# Fitting a minibinder to an ADF-H domain

The starting design was a helical minibinder of 69 residues, modelled against an ADF-H domain-containing protein from Euteleostomi. Every structure and change in binding described here is a computational prediction, with no experimental observation behind it.

Target sequence: MASGVAVSDGVIKVFNDMKVRKSSTPGEVKKRKKAVLFCLSEDKKNIILEEGKEILVGDVGQTVDDPYATFVKMLPDKDCCYALYDATYETKKSKKEDLVFIFWAPETAPLKSKMIYASSKDVIKKKLTRIKHELQANCYEEVKDHFTLAEKLGGSAVISLEGKPL

Starting binder: DRMRDLLRGFDPRDPDFREFRRVMLRLNRQEGGRIALLFKGREEMREFFQEFREEPGLREHLRVAAARQ

The predicted pose of the binder on its target:
Amino acid sequence: MASGVAVSDGVIKVFNDMKVRKSSTPGEVKKRKKAVLFCLSEDKKNIILEEGKEILVGDVGQTVDDPYATFVKMLPDKDCCYALYDATYETKKSKKEDLVFIFWAPETAPLKSKMIYASSKDVIKKKLTRIKHELQANCYEEVKDHFTLAEKLGGSAVISLEGKPL
Amino acid sequence: DRMRDLLRGFDPRDPDFREFRRVMLRLNRQEGGRIALLFKGREEMREFFQEFREEPGLREHLRVAAARQ
């Protein structure tokens, strides 16, 4: 299709909800997404939310002990996806929270799929304004290591990730 | 440069390859060299070129994406 890929309103809405940290009640904070996956629609014309593939802030410390490890396990073995992960980390001076955009393109995914996702990535990135961090990963070994994420967030300045010392 | 290395061994007179090369180099530059990381080696690049040549929808998608710069 000559015009390429569009981003669904659902994806944009989720991003805005995750990015905007207005005054919120504790109940509202617990419903905020901690991690979410996106995929291309079957016809490859739209980037859409992956149904059933999310972690909520309220899940952390309840049903989800290690949210980053849980997020990595959600990544499909033989398909590409995009993701947003809301990382909580510390430096010596402060506790911080930043969104990370992830492009997951495992070696086991079809080449055509990897290229379609890679070439569509700029479309979604233009809609995700003010995102500071991006990670491309091609195998689980690359992303399983919390140090990989910490390096993207702030390098050697990061002393903990998701409440766990590095 | 890894992308240029992956694109070696093709017929430079093939007009399909000339377009493919231009598209792949531009996409890789747009992505800071990360497109090249999607390929294990030259054999996968040859396989992908065949798909590019045989699938007008894929060809058009990549051409548009390369032009969006």

The binder sat along a helical stretch of the target. Its Met24, Ile35, Phe39 and Phe48 surrounded the target's Met115, while its Leu27, His61 and Ala65 met the target's Ser119. Salt bridges to the target's Lys112, Lys121 and Asp122 bordered this patch.

Each variant was made from, and compared with, the reference: the best design up to that point. All mutations were in the binder.

## Around the target's Ser119

Glu51Trp/Ala65Leu gave a large predicted loss. Trp51 lay against the target's Leu111 and Lys112, but Leu65 only grazed the target's Ser119, where alanine had fitted closely. The binder's Arg34 also let go of the target's Gln136. Added bulk may have disturbed the fit, though either mutation could have been responsible.

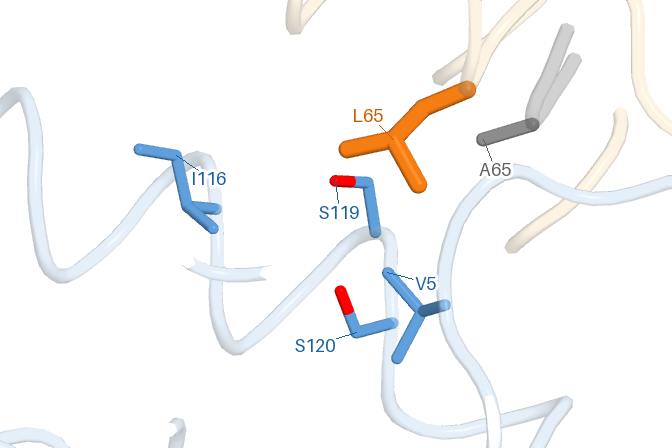
Ala65Leu, with the old side chain in gray, the new one in orange, and the target's Val5, Ile116, Ser119 and Ser120 in blue. These views use one predicted model apiece and draw its polar contacts as dashes; a bond that most other predictions lack is treated as absent in the text.

Gln30Arg raised predicted affinity and became the reference. Glutamine had made no lasting contact from helix 2, whereas arginine rested against the target's Asp122 and formed a salt bridge. A longer, positive side chain reaching that carboxylate probably explains the gain.

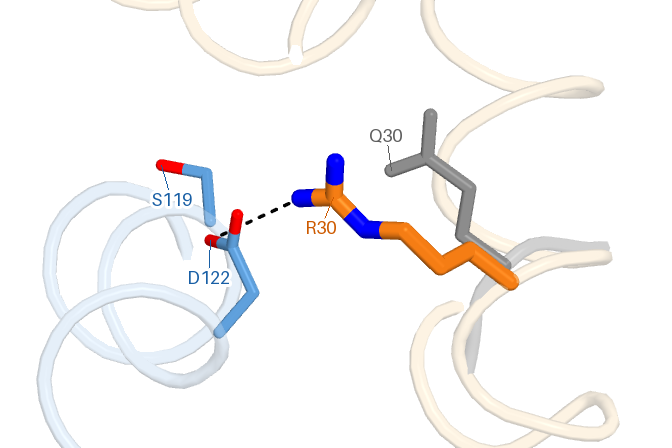
Gln30Arg beside the target's Ser119 and Asp122.

Leu27Met/Arg34Glu left computed binding about level and was not kept. Methionine met the target's Ser119 as leucine had. On helix 3, glutamate preserved the backbone hydrogen bond to the target's Gln136 and removed a positive charge near its Lys121 and Lys125, but turned a salt bridge with its Glu134 into a like-charge pairing. These effects may have cancelled.

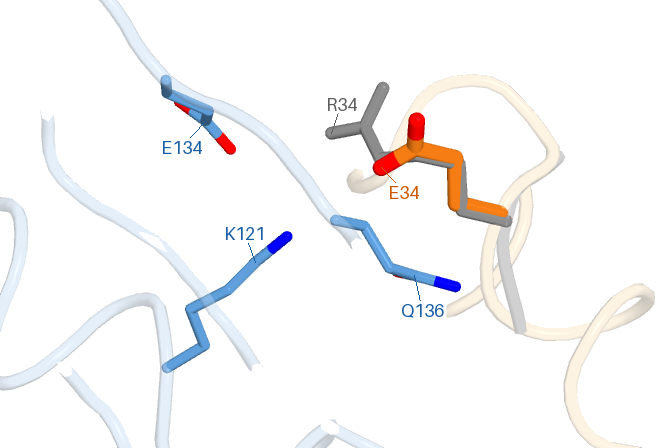
Arg34Glu with the target's Lys121, Glu134 and Gln136.

Leu27Gln/Leu62Asp was far less likely to bind, by the model. Leu27 had leaned on the target's Ser119, and Leu62 on helix 5 had brushed its Met115 and Ser119. The variant could not be placed reliably, so its contacts are unknown. Polar replacements for two leucines might have destabilized the interface or the binder's own core.

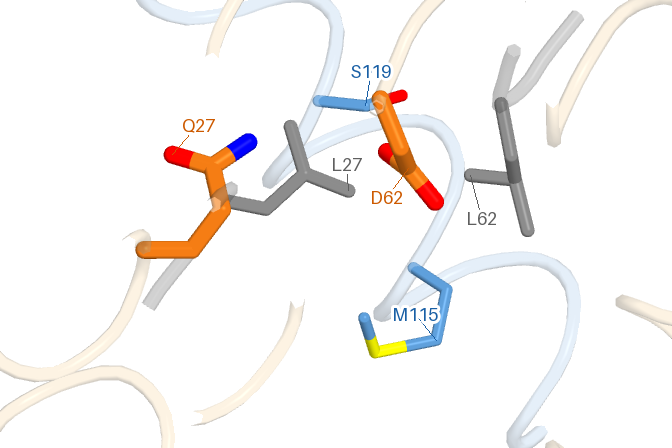
Leu27Gln/Leu62Asp with the target's Met115 and Ser119.

## Beside the target's Leu111

With Leu27Ile/Phe39Val, predicted affinity hardly moved, and the reference stayed. Ile27 maintained contact with the target's Ser119. In the loop after helix 3, Val39 still reached the target's Leu111 but no longer its Met115, suggesting that the aromatic ring was dispensable.

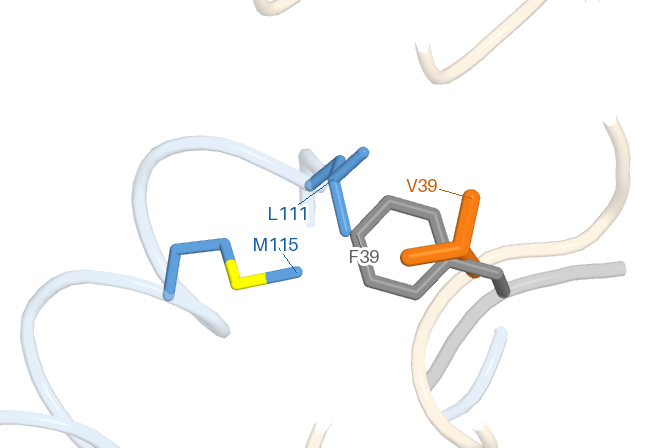
Phe39Val near the target's Leu111 and Met115.

Glu44Gln/Gln69Ala made no appreciable difference to predicted binding and was set aside. On helix 4, Gln44 lay against the target's Leu111 as glutamate had, so that contact apparently needed no charge. At the binder's tip, alanine gave up a backbone hydrogen bond to the target's Lys126.

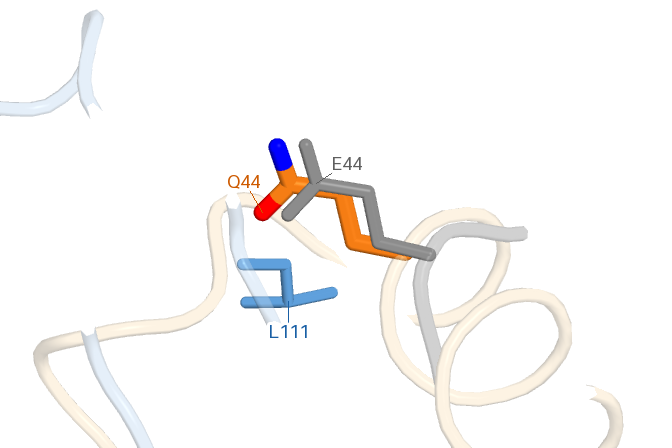
Glu44Gln next to the target's Leu111.

## From the target's Met115 to Asp122

Computed binding went down with Ile35Tyr/Leu37Tyr. Tyr35 retained isoleucine's contacts with the target's Met115 and Ala118 and added hydrogen bonds to the backbone of its Ala118 and Ser119. Tyr37 lost leucine's faint contacts with the target's Gln136 and Asn138, and the binder's Arg30 lost its salt bridge. Accommodating a ring at position 35 may have cost more than the hydrogen bonds returned, although that mutation was not tested alone.

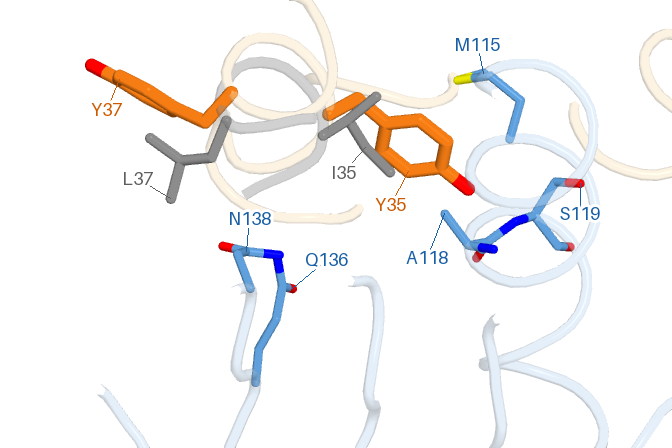
Ile35Tyr/Leu37Tyr among the target's Met115, Ala118, Ser119, Gln136 and Asn138.

Arg30Tyr/Ile35Lys weakened predicted binding. Tyr30 still touched the target's Asp122 but could not form a salt bridge. Lys35 kept isoleucine's partners and reached the target's Ser119, bringing a charge against its nonpolar Met115 and Ala118. Either change could plausibly have hurt.

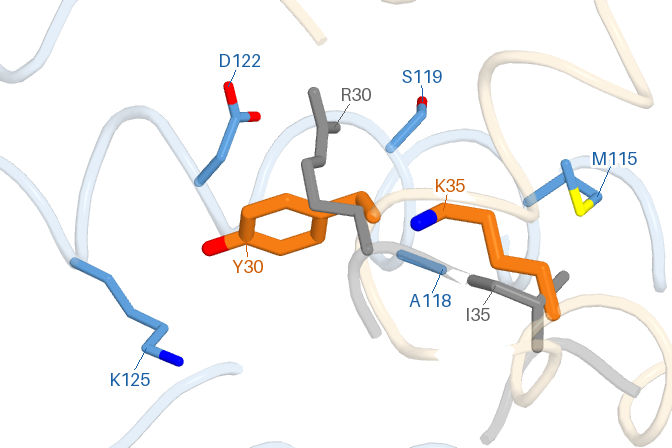
Arg30Tyr/Ile35Lys with the target's Met115, Ala118, Ser119 and Asp122.

Predicted affinity was lower for Arg68Glu. Near the binder's C terminus, arginine had formed a salt bridge with the target's Asp122, hydrogen-bonded to its Ser119 backbone and rested on its Val123. Glutamate merely skimmed the target's Gly4 and Val123. Together with Gln30Arg, this suggested that the Asp122 region favors positive partners.

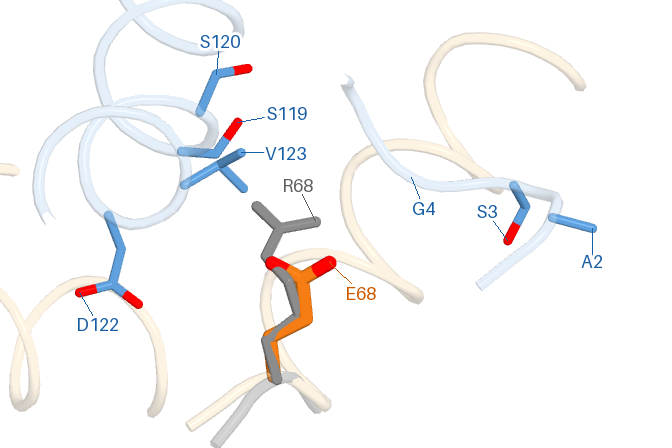
Arg68Glu with the target's Gly4, Ser119, Asp122 and Val123.

Leu38Trp/Leu62Val sent computed binding sharply down. Leu38 had lain against the target's Lys114 and made a backbone hydrogen bond to it. Tryptophan spread onto the target's Met115 and Ala118 but lost that bond, while Val62 kept only a light touch on its Ser119. The binder's Leu27 packing and His61 hydrogen bond at Ser119 also disappeared, as did its Phe39 contact with Met115. The large ring may have wedged the surfaces apart, or shortening Leu62 may have loosened the binder.

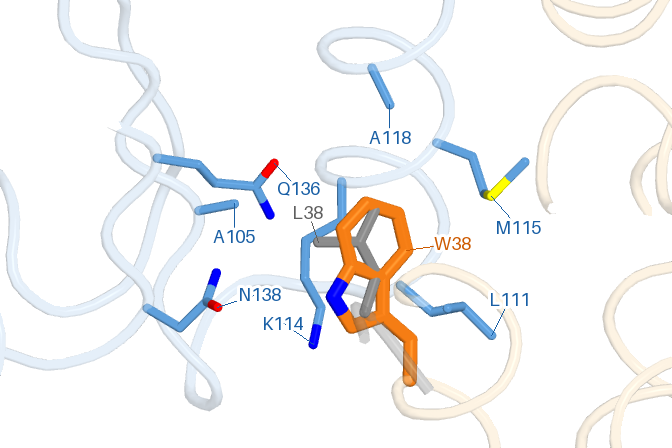
Leu38Trp amid the target's Leu111, Lys114, Met115 and Ala118.

## The binder's helix 3 and the adjoining loop

Phe39Lys brought neither a predicted gain nor a loss and was not carried forward. Lysine left the target's Leu111 and Met115 for its Thr108, and the binder shifted. Its Arg30 salt bridge and Leu27 contact with Ser119 vanished, while its Met24, Leu27 and Glu31 found the target's Leu111, Met115 and Ala118, respectively. The new packing may have compensated.

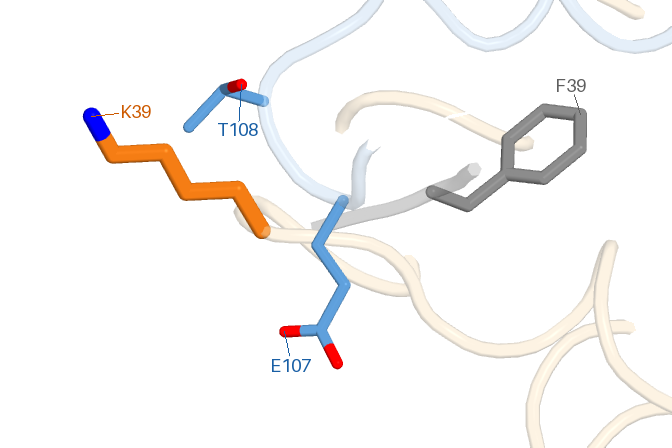
Phe39Lys near the target's Glu107 and Thr108, with the old binder laid onto the new pose.

Leu37Gly left predicted affinity essentially unchanged, so the reference stood. Leucine had only brushed the target's Gln136 and Asn138, and glycine made no persistent contact. The side chain probably contributed little.

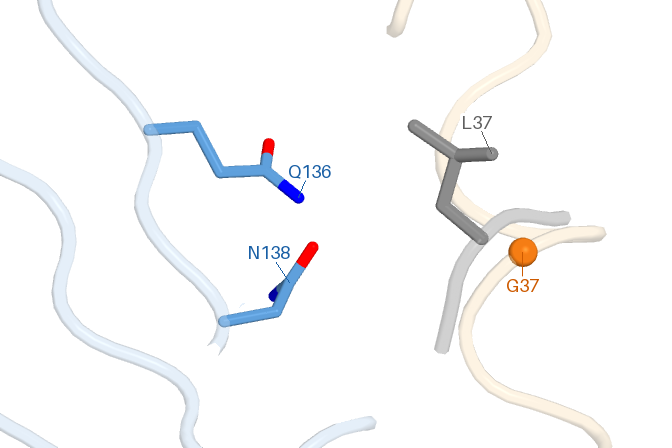
Leu37Gly beside the target's Gln136 and Asn138.

## Along the target's Lys112, Met115 and Ile116

Computed binding held steady with Glu55Arg/Gln69Asn, which was not adopted. Arg55 replaced a salt bridge to the target's Lys112 with a like-charge pairing, and Asn69 lost the backbone hydrogen bond to its Lys126. The contacts do not explain why this was tolerated.

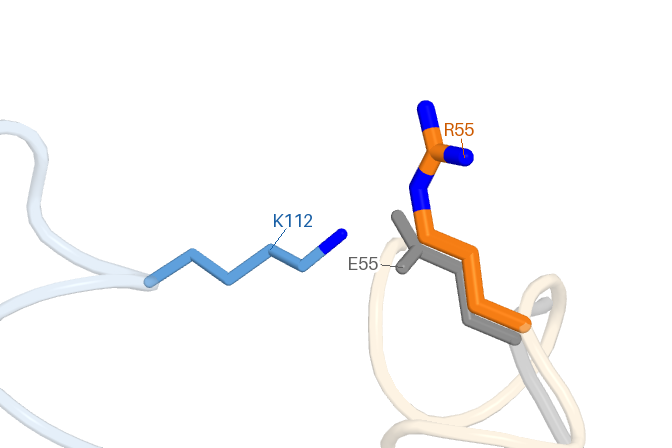
Glu55Arg next to the target's Lys112.

Ile35Val/Glu51Met produced a predicted gain, and both mutations joined Arg30 in the reference. The smaller valine stayed against the target's Met115 but gave up its Ala118. On helix 4, Met51 lightly touched the target's Leu111 as well as the Lys112 that glutamate had grazed. An easier fit at position 35 or a more hydrophobic neighbor for Leu111 could have helped, but these small contact changes do not settle the cause.

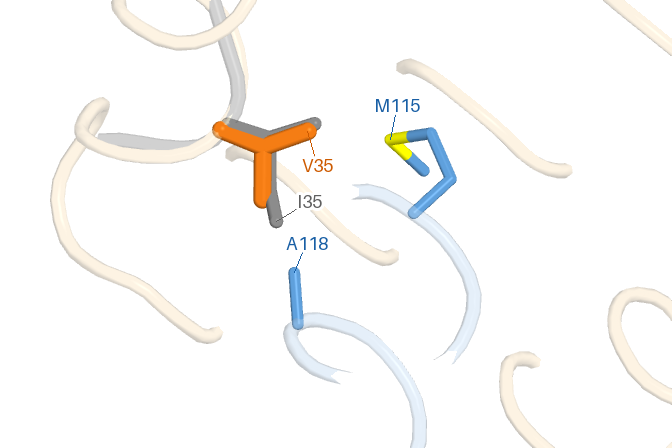
Ile35Val with the target's Met115 and Ala118.

Leu37Val/Phe48Leu was about as likely to bind as the new reference, by the model, and was not kept. Val37 remained marginal beside the target's Gln136 and Asn138. Leu48 preserved phenylalanine's contact with the target's Met115, so an aliphatic side chain seemed sufficient there.

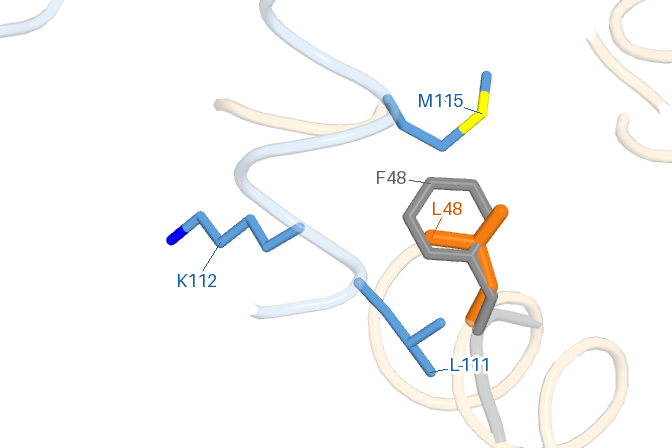
Phe48Leu near the target's Leu111, Lys112 and Met115.

For Lys40Arg/His61Gly, predicted binding was much the same, and the reference remained. Arg40 lost lysine's contact with the target's Glu107. Glycine removed histidine's packing against the target's Ile116 and its hydrogen bonds to Ser119 and Ser120. The contacts offer no reason why these losses went unpenalized.

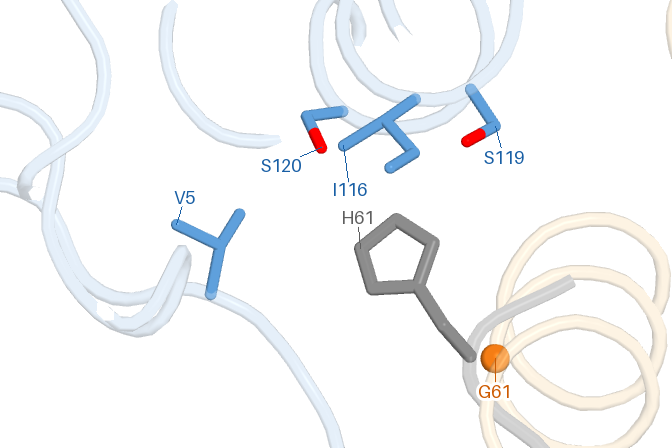
His61Gly with the target's Val5, Ile116, Ser119 and Ser120.

## The interface as a whole

The best design carried Gln30Arg/Ile35Val/Glu51Met. Its predicted binding was far stronger than the starting design's, and its interface was modelled with confidence.

Final binder: DRMRDLLRGFDPRDPDFREFRRVMLRLNRREGGRVALLFKGREEMREFFQMFREEPGLREHLRVAAARQ

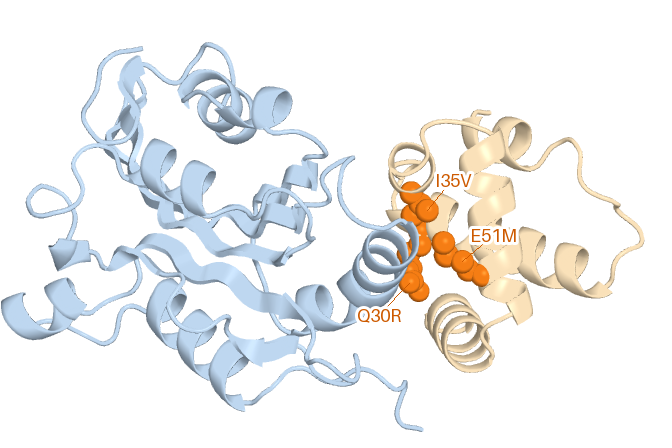
The final complex, with the target in pale blue, the binder in pale orange, and the Gln30Arg/Ile35Val/Glu51Met side chains as orange spheres.

The predictions favor a binder that covers the target's Leu111 and Met115 with moderately sized hydrophobic side chains and offers positive charge to its Asp122. Arginines at binder positions 30 and 68 have the clearest support, each from a single mutation. Valine at 35 and methionine at 51 are favored as a pair. Nonpolar residues suit positions 27 and 48, and leucines at 38 and 62 and alanine at 65 are the safest choices. Positions 34, 37, 39, 40, 44, 55, 61 and 69 tolerated change in at least one variant, even where they appeared well connected.

The plainest thing to avoid is a negative charge at position 68. Paired mutations also argue, less directly, against tyrosine or lysine at 35, tryptophan at 38 or 51, extra bulk at 65, and polar residues at 27 and 62. Larger side chains that gained contacts of their own often came with losses elsewhere, so the predictions favor preserving the fit along the whole target helix.